Biochemist: The target is a RidA family protein from Actinomycetota, with this sequence: MERTAVNPVTWSQEMGFNQGEIVSGESRTLYISGQTAMSEDGRPEHDGDIAAQLALAADNLEAVLSEADMSLANLVRLNVYTTDVDALFPHYGVLAGRLAAASVSPTTTMLGVTRLAVPGQLVELEGTAVA

The starting minibinder is: SNFYIRFLRTQIEHIRGAIEAIKKDKSLLAEKYGEYRFYKAAYKMLKRKYEEEGPQEYSEEIDELFEEMEKALEEFMEEYERLLQ

The two are predicted to dock like this:
Amino acid sequence: MERTAVNPVTWSQEMGFNQGEIVSGESRTLYISGQTAMSEDGRPEHDGDIAAQLALAADNLEAVLSEADMSLANLVRLNVYTTDVDALFPHYGVLAGRLAAASVSPTTTMLGVTRLAVPGQLVELEGTAVA
Amino acid sequence: SNFYIRFLRTQIEHIRGAIEAIKKDKSLLAEKYGEYRFYKAAYKMLKRKYEEEGPQEYSEEIDELFEEMEKALEEFMEEYERLLQ
């Protein structure tokens, strides 16, 4: 498997994402459902606390990756949905740090949305991974 | 002021030493450095966007990002010192 970063501009690299990425010769592709701050029992957690929600959503994303015998290093695409971009940004470093530690810079989109599907959930992470 | 500049120079020197330590050790140093790099980039981007507009509600967001950048740097240095023991 070969992964090639595509960066006609370089400003995003310090923020932890590539502008594009070519993937060739992968044997497995994992599509990951949106992860929110849900307990193992399917209960929403950390109502009103976007920082704690981001941390748990990231933990849940890593749990799906781990179940597939992958890690954050396998992530090629990340979508971040939030009800409040300005509130999320000062806390996003926790996820950016985890990605940096895994030496991965997935192509990334962050969008503000009116609401998420589960009331009280403020951030949702959707990923695609390859091996 | 000179205190702020002196503080930053000291932190830069410690960052250089900690980068060397990352080659020998784990994800935690890399994690905290990644947090620092993200907040630094975010701070610079937001500050540049709103510099022309002067101090407004955006100054709170800029201050918050700067505080997170400093916190990440302090945590990085604490972990680095722990590994030297």

Structural biologist: All structures and outcomes here are predictions, and none has been checked by experiment.

Biochemist: What does Q11G do in the binder's first helix?

Structural biologist: The calculation is indifferent to it. Neither glutamine nor glycine keeps steady contact with the target, so there seems little to lose. The starting design remains the incumbent.

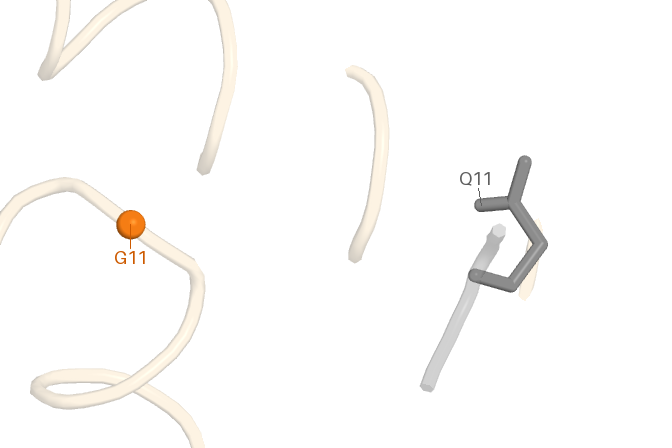
Binder swap Q11G, with the old binder laid onto the new pose and no target residue near enough to draw; close-ups show old side chains in gray, new ones in orange and target residues in blue. The close-ups each come from a single predicted structure, whose polar contacts are dashed; the description keeps to bonds found in a majority of the models.

Biochemist: And E35T, in the second helix?

Structural biologist: The modelled interaction is about as strong as before. Glutamate rests against target G93, and threonine keeps that contact while adding a hydrogen bond to its backbone. The bond brings no clear advantage, and the swap is not kept.

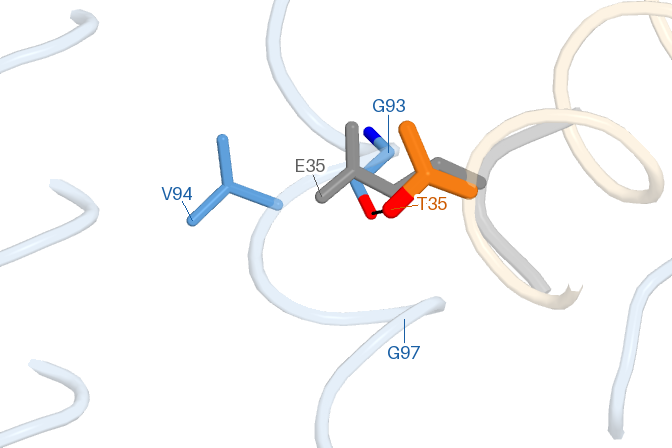
E35T beside target G93, V94 and G97.

Biochemist: What about M45L in the second helix with E68S in the third?

Structural biologist: The prediction hardly moves, so the incumbent stays. Leucine gives up methionine's contacts with target M15 and F89. Serine replaces glutamate's contact against target P90 with a hydrogen bond to that residue's backbone. The changes may offset each other, or both may matter little.

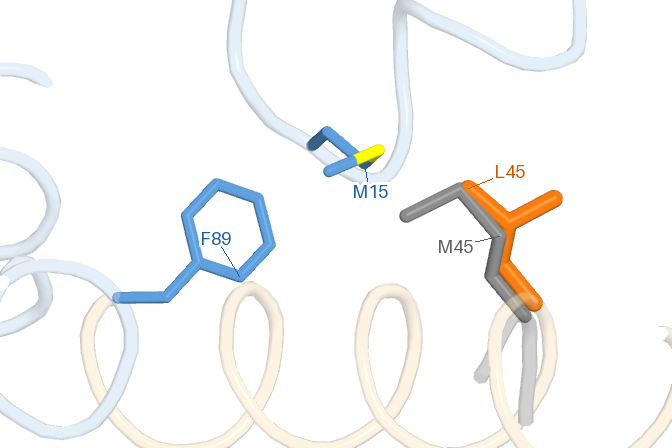
M45L with target M15 and F89.

Biochemist: How do R37Q and F38R fare together in the second helix?

Structural biologist: They are strongly disfavored by the calculation and are dropped. The variant has no reliable placement on the target. In the incumbent, R37 only grazes target E14, whereas F38 nestles among target M15, F89, Y92 and A96. Putting a charge into that hydrophobic patch is the likelier problem, though the pairing prevents a firm attribution.

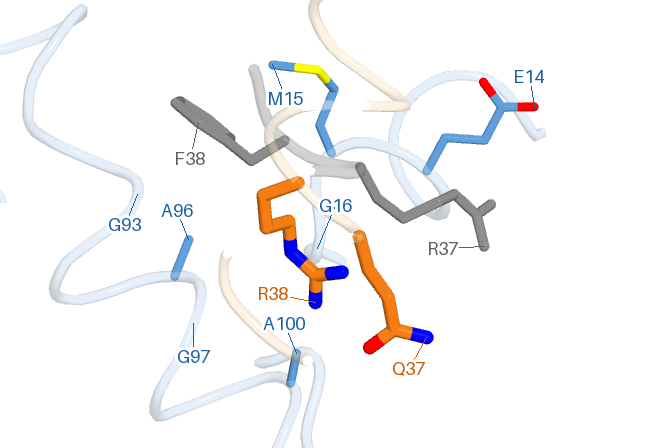
F38R and R37Q near target E14, M15, G93, A96 and G97.

Biochemist: What happens with E31Q, also in the second helix?

Structural biologist: It is expected neither to help nor to hurt. Glutamate lies against target G97 and R98, and glutamine retains only G97. A negative charge near that arginine is apparently dispensable. The incumbent is unchanged.

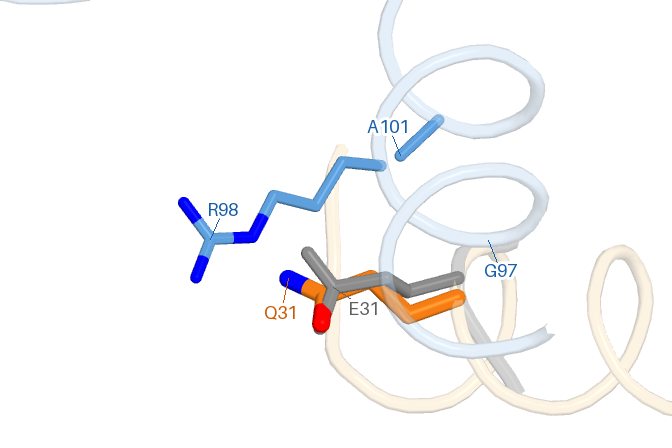
E31Q alongside target G97, R98 and A101.

Biochemist: Suppose the binder carries F38W.

Structural biologist: Predicted binding stays level. Tryptophan keeps phenylalanine's partners, adds target G93 and hydrogen-bonds to the backbone of target F89. Binder L65 also reaches target P90. The patch evidently has room for a larger ring without rewarding it, so F38 stays.

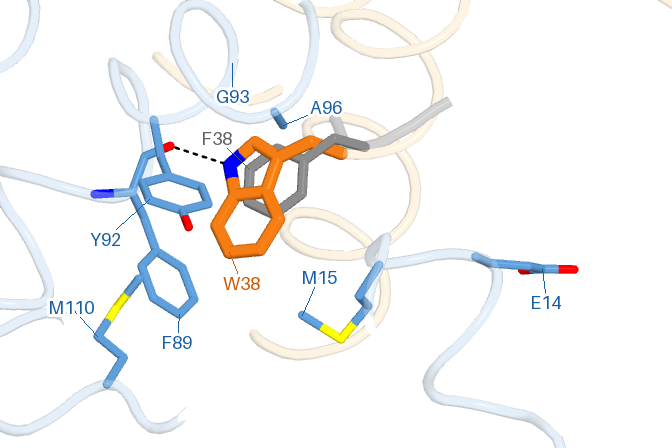
F38W among target M15, F89, Y92, G93 and A96.

Biochemist: And F38Y?

Structural biologist: Again the calculation has no real preference. Tyrosine meets target M15, Y92, G93 and A96, and trades its nonpolar contact with F89 for a backbone hydrogen bond. Elsewhere, binder R37 bonds to the backbone of target Q13, and binder L46 touches target F89. These aromatic rings look interchangeable here, and the incumbent stands.

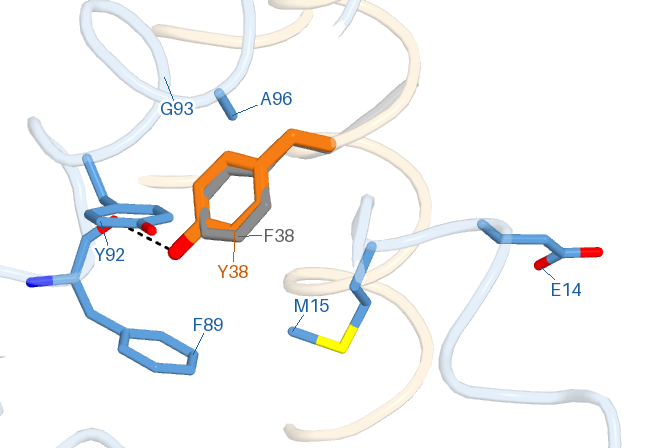
F38Y among target M15, F89, Y92, G93 and A96.

Biochemist: What comes of G34D in the second helix with L65R in the third?

Structural biologist: The pair is expected to hurt badly and is discarded. No dependable complex emerges. Binder G34 sits just within reach of target G97 and A100, where aspartate may lack room, while binder L65 leans on target F89, a ring that probably suits leucine better than arginine. Either swap could be responsible.

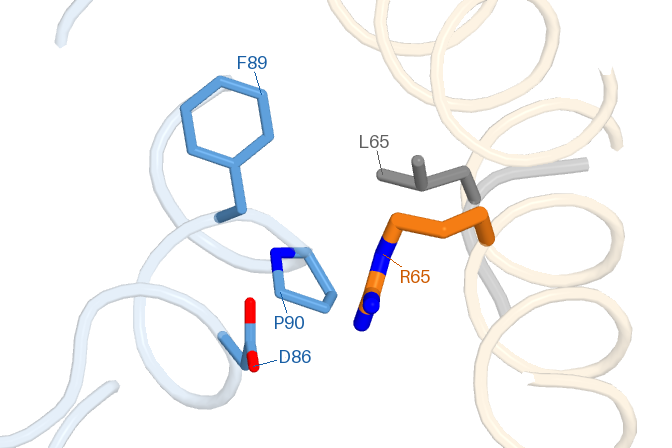
L65R near target D86, F89 and P90, with the variant laid onto the earlier design's pose.

Biochemist: How about R6L in the first helix with E35L in the second?

Structural biologist: The modelled interaction gets much stronger, and this variant becomes the incumbent. Position 6 has no steady target contact before or after, and L35 lies on target G93 as glutamate did. The contact changes are elsewhere. Binder F7 now meets target F89 and P90, and binder T10 meets P90. Binder A42 leaves target F89, and binder E61 moves away from the like-charged target D86.

Leucine may suit the exposed surface at target G93, while the first helix engages and a repulsion eases. Neither swap can be credited alone.

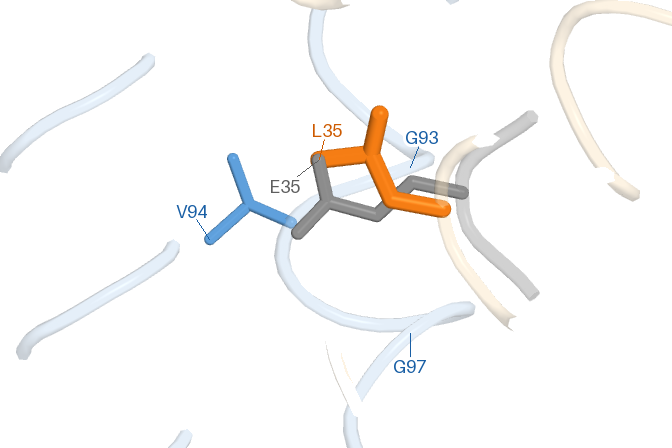
E35L beside target G93, V94 and G97.

Biochemist: On that design, what do F3W in the first helix and E31R do?

Structural biologist: The calculation disfavors them, so neither is kept. Tryptophan loses phenylalanine's contact with target D86, though binder F7 picks one up. R31 still touches target G97 and R98, but now sets a positive charge beside that arginine. Repulsion, the lost contact or both could explain the decline.

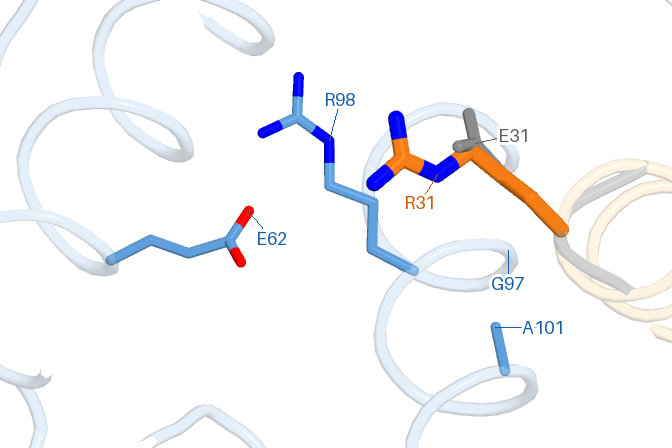
E31R with target E62, G97, R98 and A101.

Biochemist: What does F7I do in the first helix?

Structural biologist: Predicted binding gets far weaker, and F7 is retained. Its ring lies against target F89 and P90, whereas the isoleucine variant finds no convincing position on the target. Isoleucine is hydrophobic too, but it is shorter and branches next to the backbone, so it may not reach the same surface.

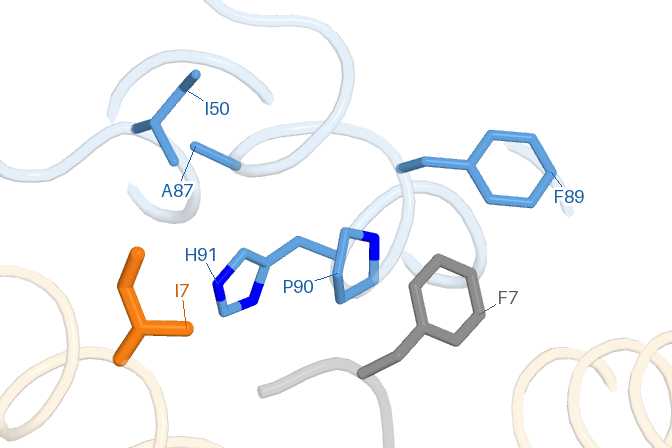
F7I near target A87, F89, P90 and H91, with the variant laid onto the earlier design's pose.

Biochemist: And Y43R, in the second helix?

Structural biologist: That is expected to help, and it joins the incumbent. Neither side chain holds a steady contact with the target, but binder F7 gains target D86 and binder Q11 gains target P90. The effect seems indirect, perhaps through how the helices settle, and the contacts do not reveal its cause.

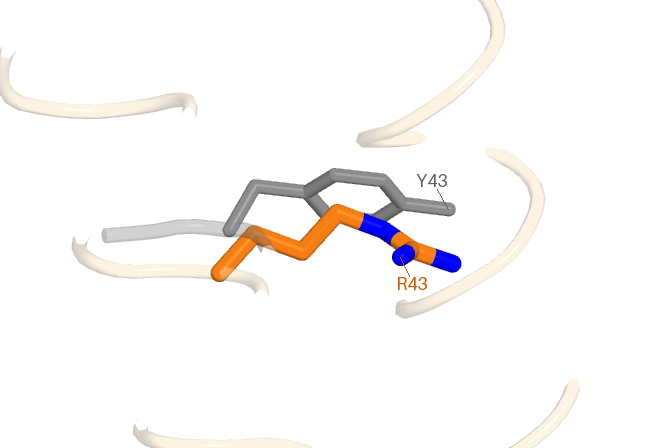
Y43R, with no target residue near enough to draw.

Biochemist: What about Q56N, in a binder loop?

Structural biologist: It makes no appreciable difference to the prediction and is left out. One polar amide replaces another, and neither engages the target.

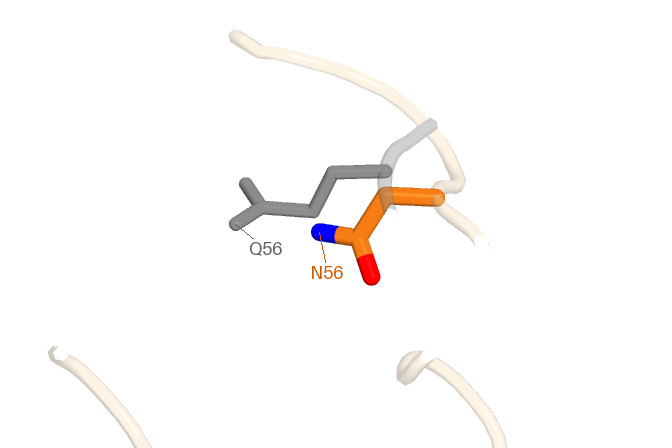
Q56N, with no target residue close enough to show.

Biochemist: How does the binder respond to F3P with F38V?

Structural biologist: The calculation comes down heavily against the pair, and the incumbent stays. The variant has no trustworthy docked structure. Proline removes the ring touching target D86 and may disturb the start of the first helix. Valine is probably too small to span target M15, F89, Y92, G93 and A96 as F38 does. Their shares of the loss cannot be separated.

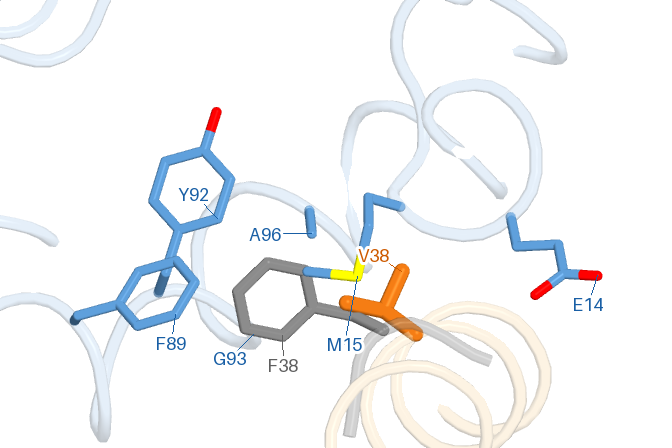
F38V with target M15, F89, Y92, G93 and A96.

Biochemist: And F7M together with A41L in the second helix?

Structural biologist: The modelled interaction holds roughly steady, so neither is adopted. Methionine keeps target P90 but lets go of D86 and F89. Leucine keeps alanine's contact with target E14 and extends to M15. That may compensate, or flexible, unbranched methionine may simply fit position 7 better than isoleucine does.

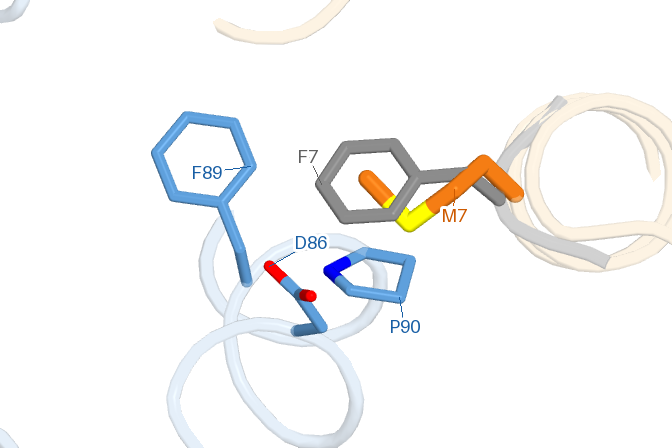
F7M near target D86, F89 and P90.

Biochemist: What does R37F do?

Structural biologist: Neither version is clearly favored by the calculation. Arginine only brushes target Q13 and E14, while phenylalanine settles against E14. A ring beside a charged side chain seems to add little, and R37 remains.

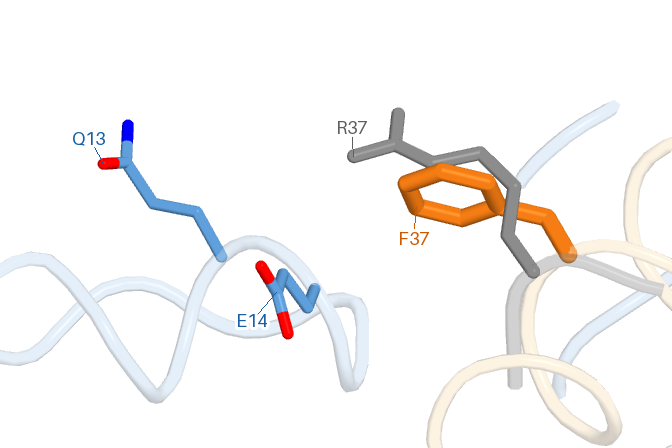
R37F next to target Q13 and E14.

Biochemist: What if Q11G is made on the present incumbent?

Structural biologist: This time the modelled interaction gets stronger, and the swap is carried forward. Glutamine now touches target P90, which glycine scarcely does. With that side chain gone, binder F3 and L6 reach P90 and binder A42 regains target F89, although binder F7 loses target D86 and binder A30 loses target A101.

Removing bulk may let the first helix sit more snugly around the proline. That would also explain why the swap is neutral in the starting design, where Q11 makes no steady contact.

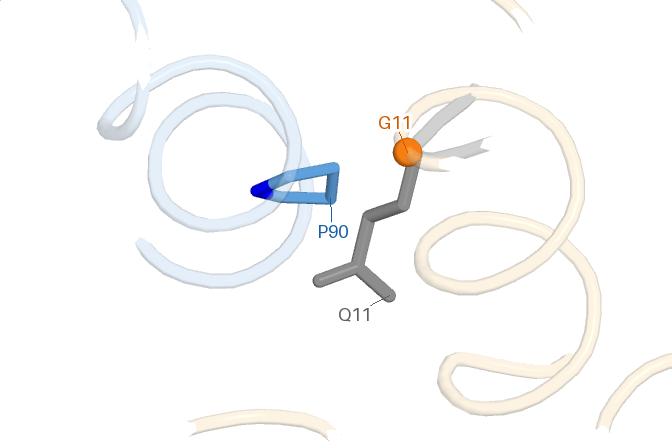
Q11G beside target P90.

Biochemist: What about L6N with H14A, both in the binder's first helix?

Structural biologist: They are expected to hurt and are not kept. Leucine rests on target P90, whereas asparagine only skims D86 and P90. Alanine loses histidine's hydrogen bond to target H91 and its contact with target V94. Binder Y39 also loses its bond to the backbone of target G93. Both swaps give up something plausibly useful, so neither takes the blame alone.

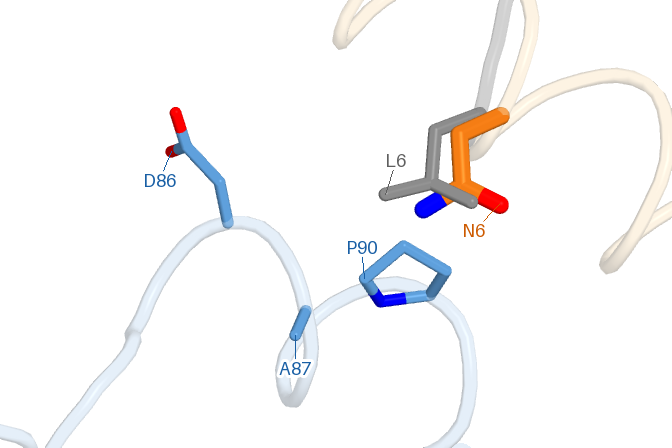
L6N near target D86, A87 and P90.

Biochemist: And F38W in this background?

Structural biologist: Predicted binding is essentially unchanged, and phenylalanine stays. Tryptophan covers the same target residues. Binder A30 gains target A101 and binder L35 gains target V94, but binder Y39 loses its backbone bond to target G93 and binder A42 loses target F89. The larger ring seems only to redistribute contacts.

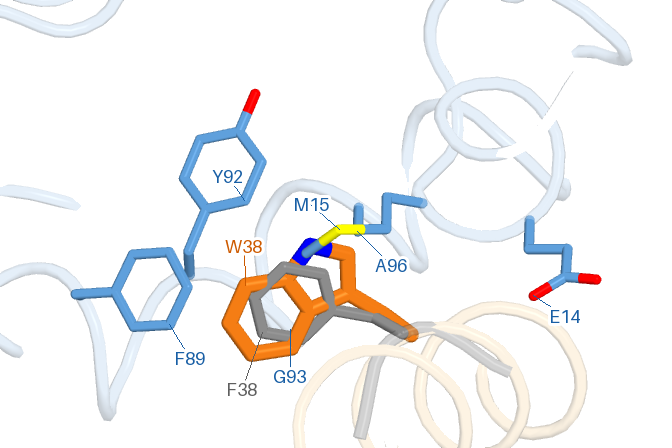
F38W surrounded by target M15, F89, Y92, G93 and A96.

Biochemist: Which design comes out best overall?

Structural biologist: The one carrying R6L, Q11G, E35L and Y43R. Its interface is confidently modelled, and its predicted binding is much stronger than the starting design's. Its sequence is: SNFYILFLRTGIEHIRGAIEAIKKDKSLLAEKYGLYRFYKAARKMLKRKYEEEGPQEYSEEIDELFEEMEKALEEFMEEYERLLQ

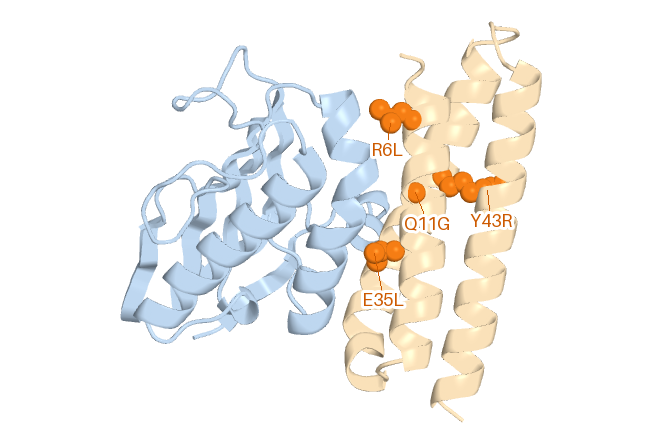
The whole final complex, with the target in pale blue, the binder in pale orange and side chains that differ from the start as orange spheres.

Biochemist: So what does this target want from a binder?

Structural biologist: The predictions favor largely hydrophobic coverage of the target's helical surface from F89 to G97, along with nearby M15. Binder position 38 suits an aromatic ring, with phenylalanine, tyrosine and tryptophan about equal. Binder F3, L6, F7 and T10 gather around target P90, and glycine at position 11 appears to give them room. Binder L35 covers target G93, while the small A41 and A42 meet target E14 and F89.

The polar links come from binder H14, bonding to target H91, and binder Y39, bonding to the backbone of target P90 and G93. Extra hydrogen bonds from positions 35 or 38 bring no clear predicted gain. Arginine is favored over tyrosine at position 43, despite making no steady contact itself.

The clearest thing to avoid is isoleucine at position 7. Paired swaps also suggest, less firmly, avoiding charged or small residues at 38, charges at 34 and 65, a positive charge at 31 beside target R98, tryptophan or proline at 3, and the combined loss of L6 and H14.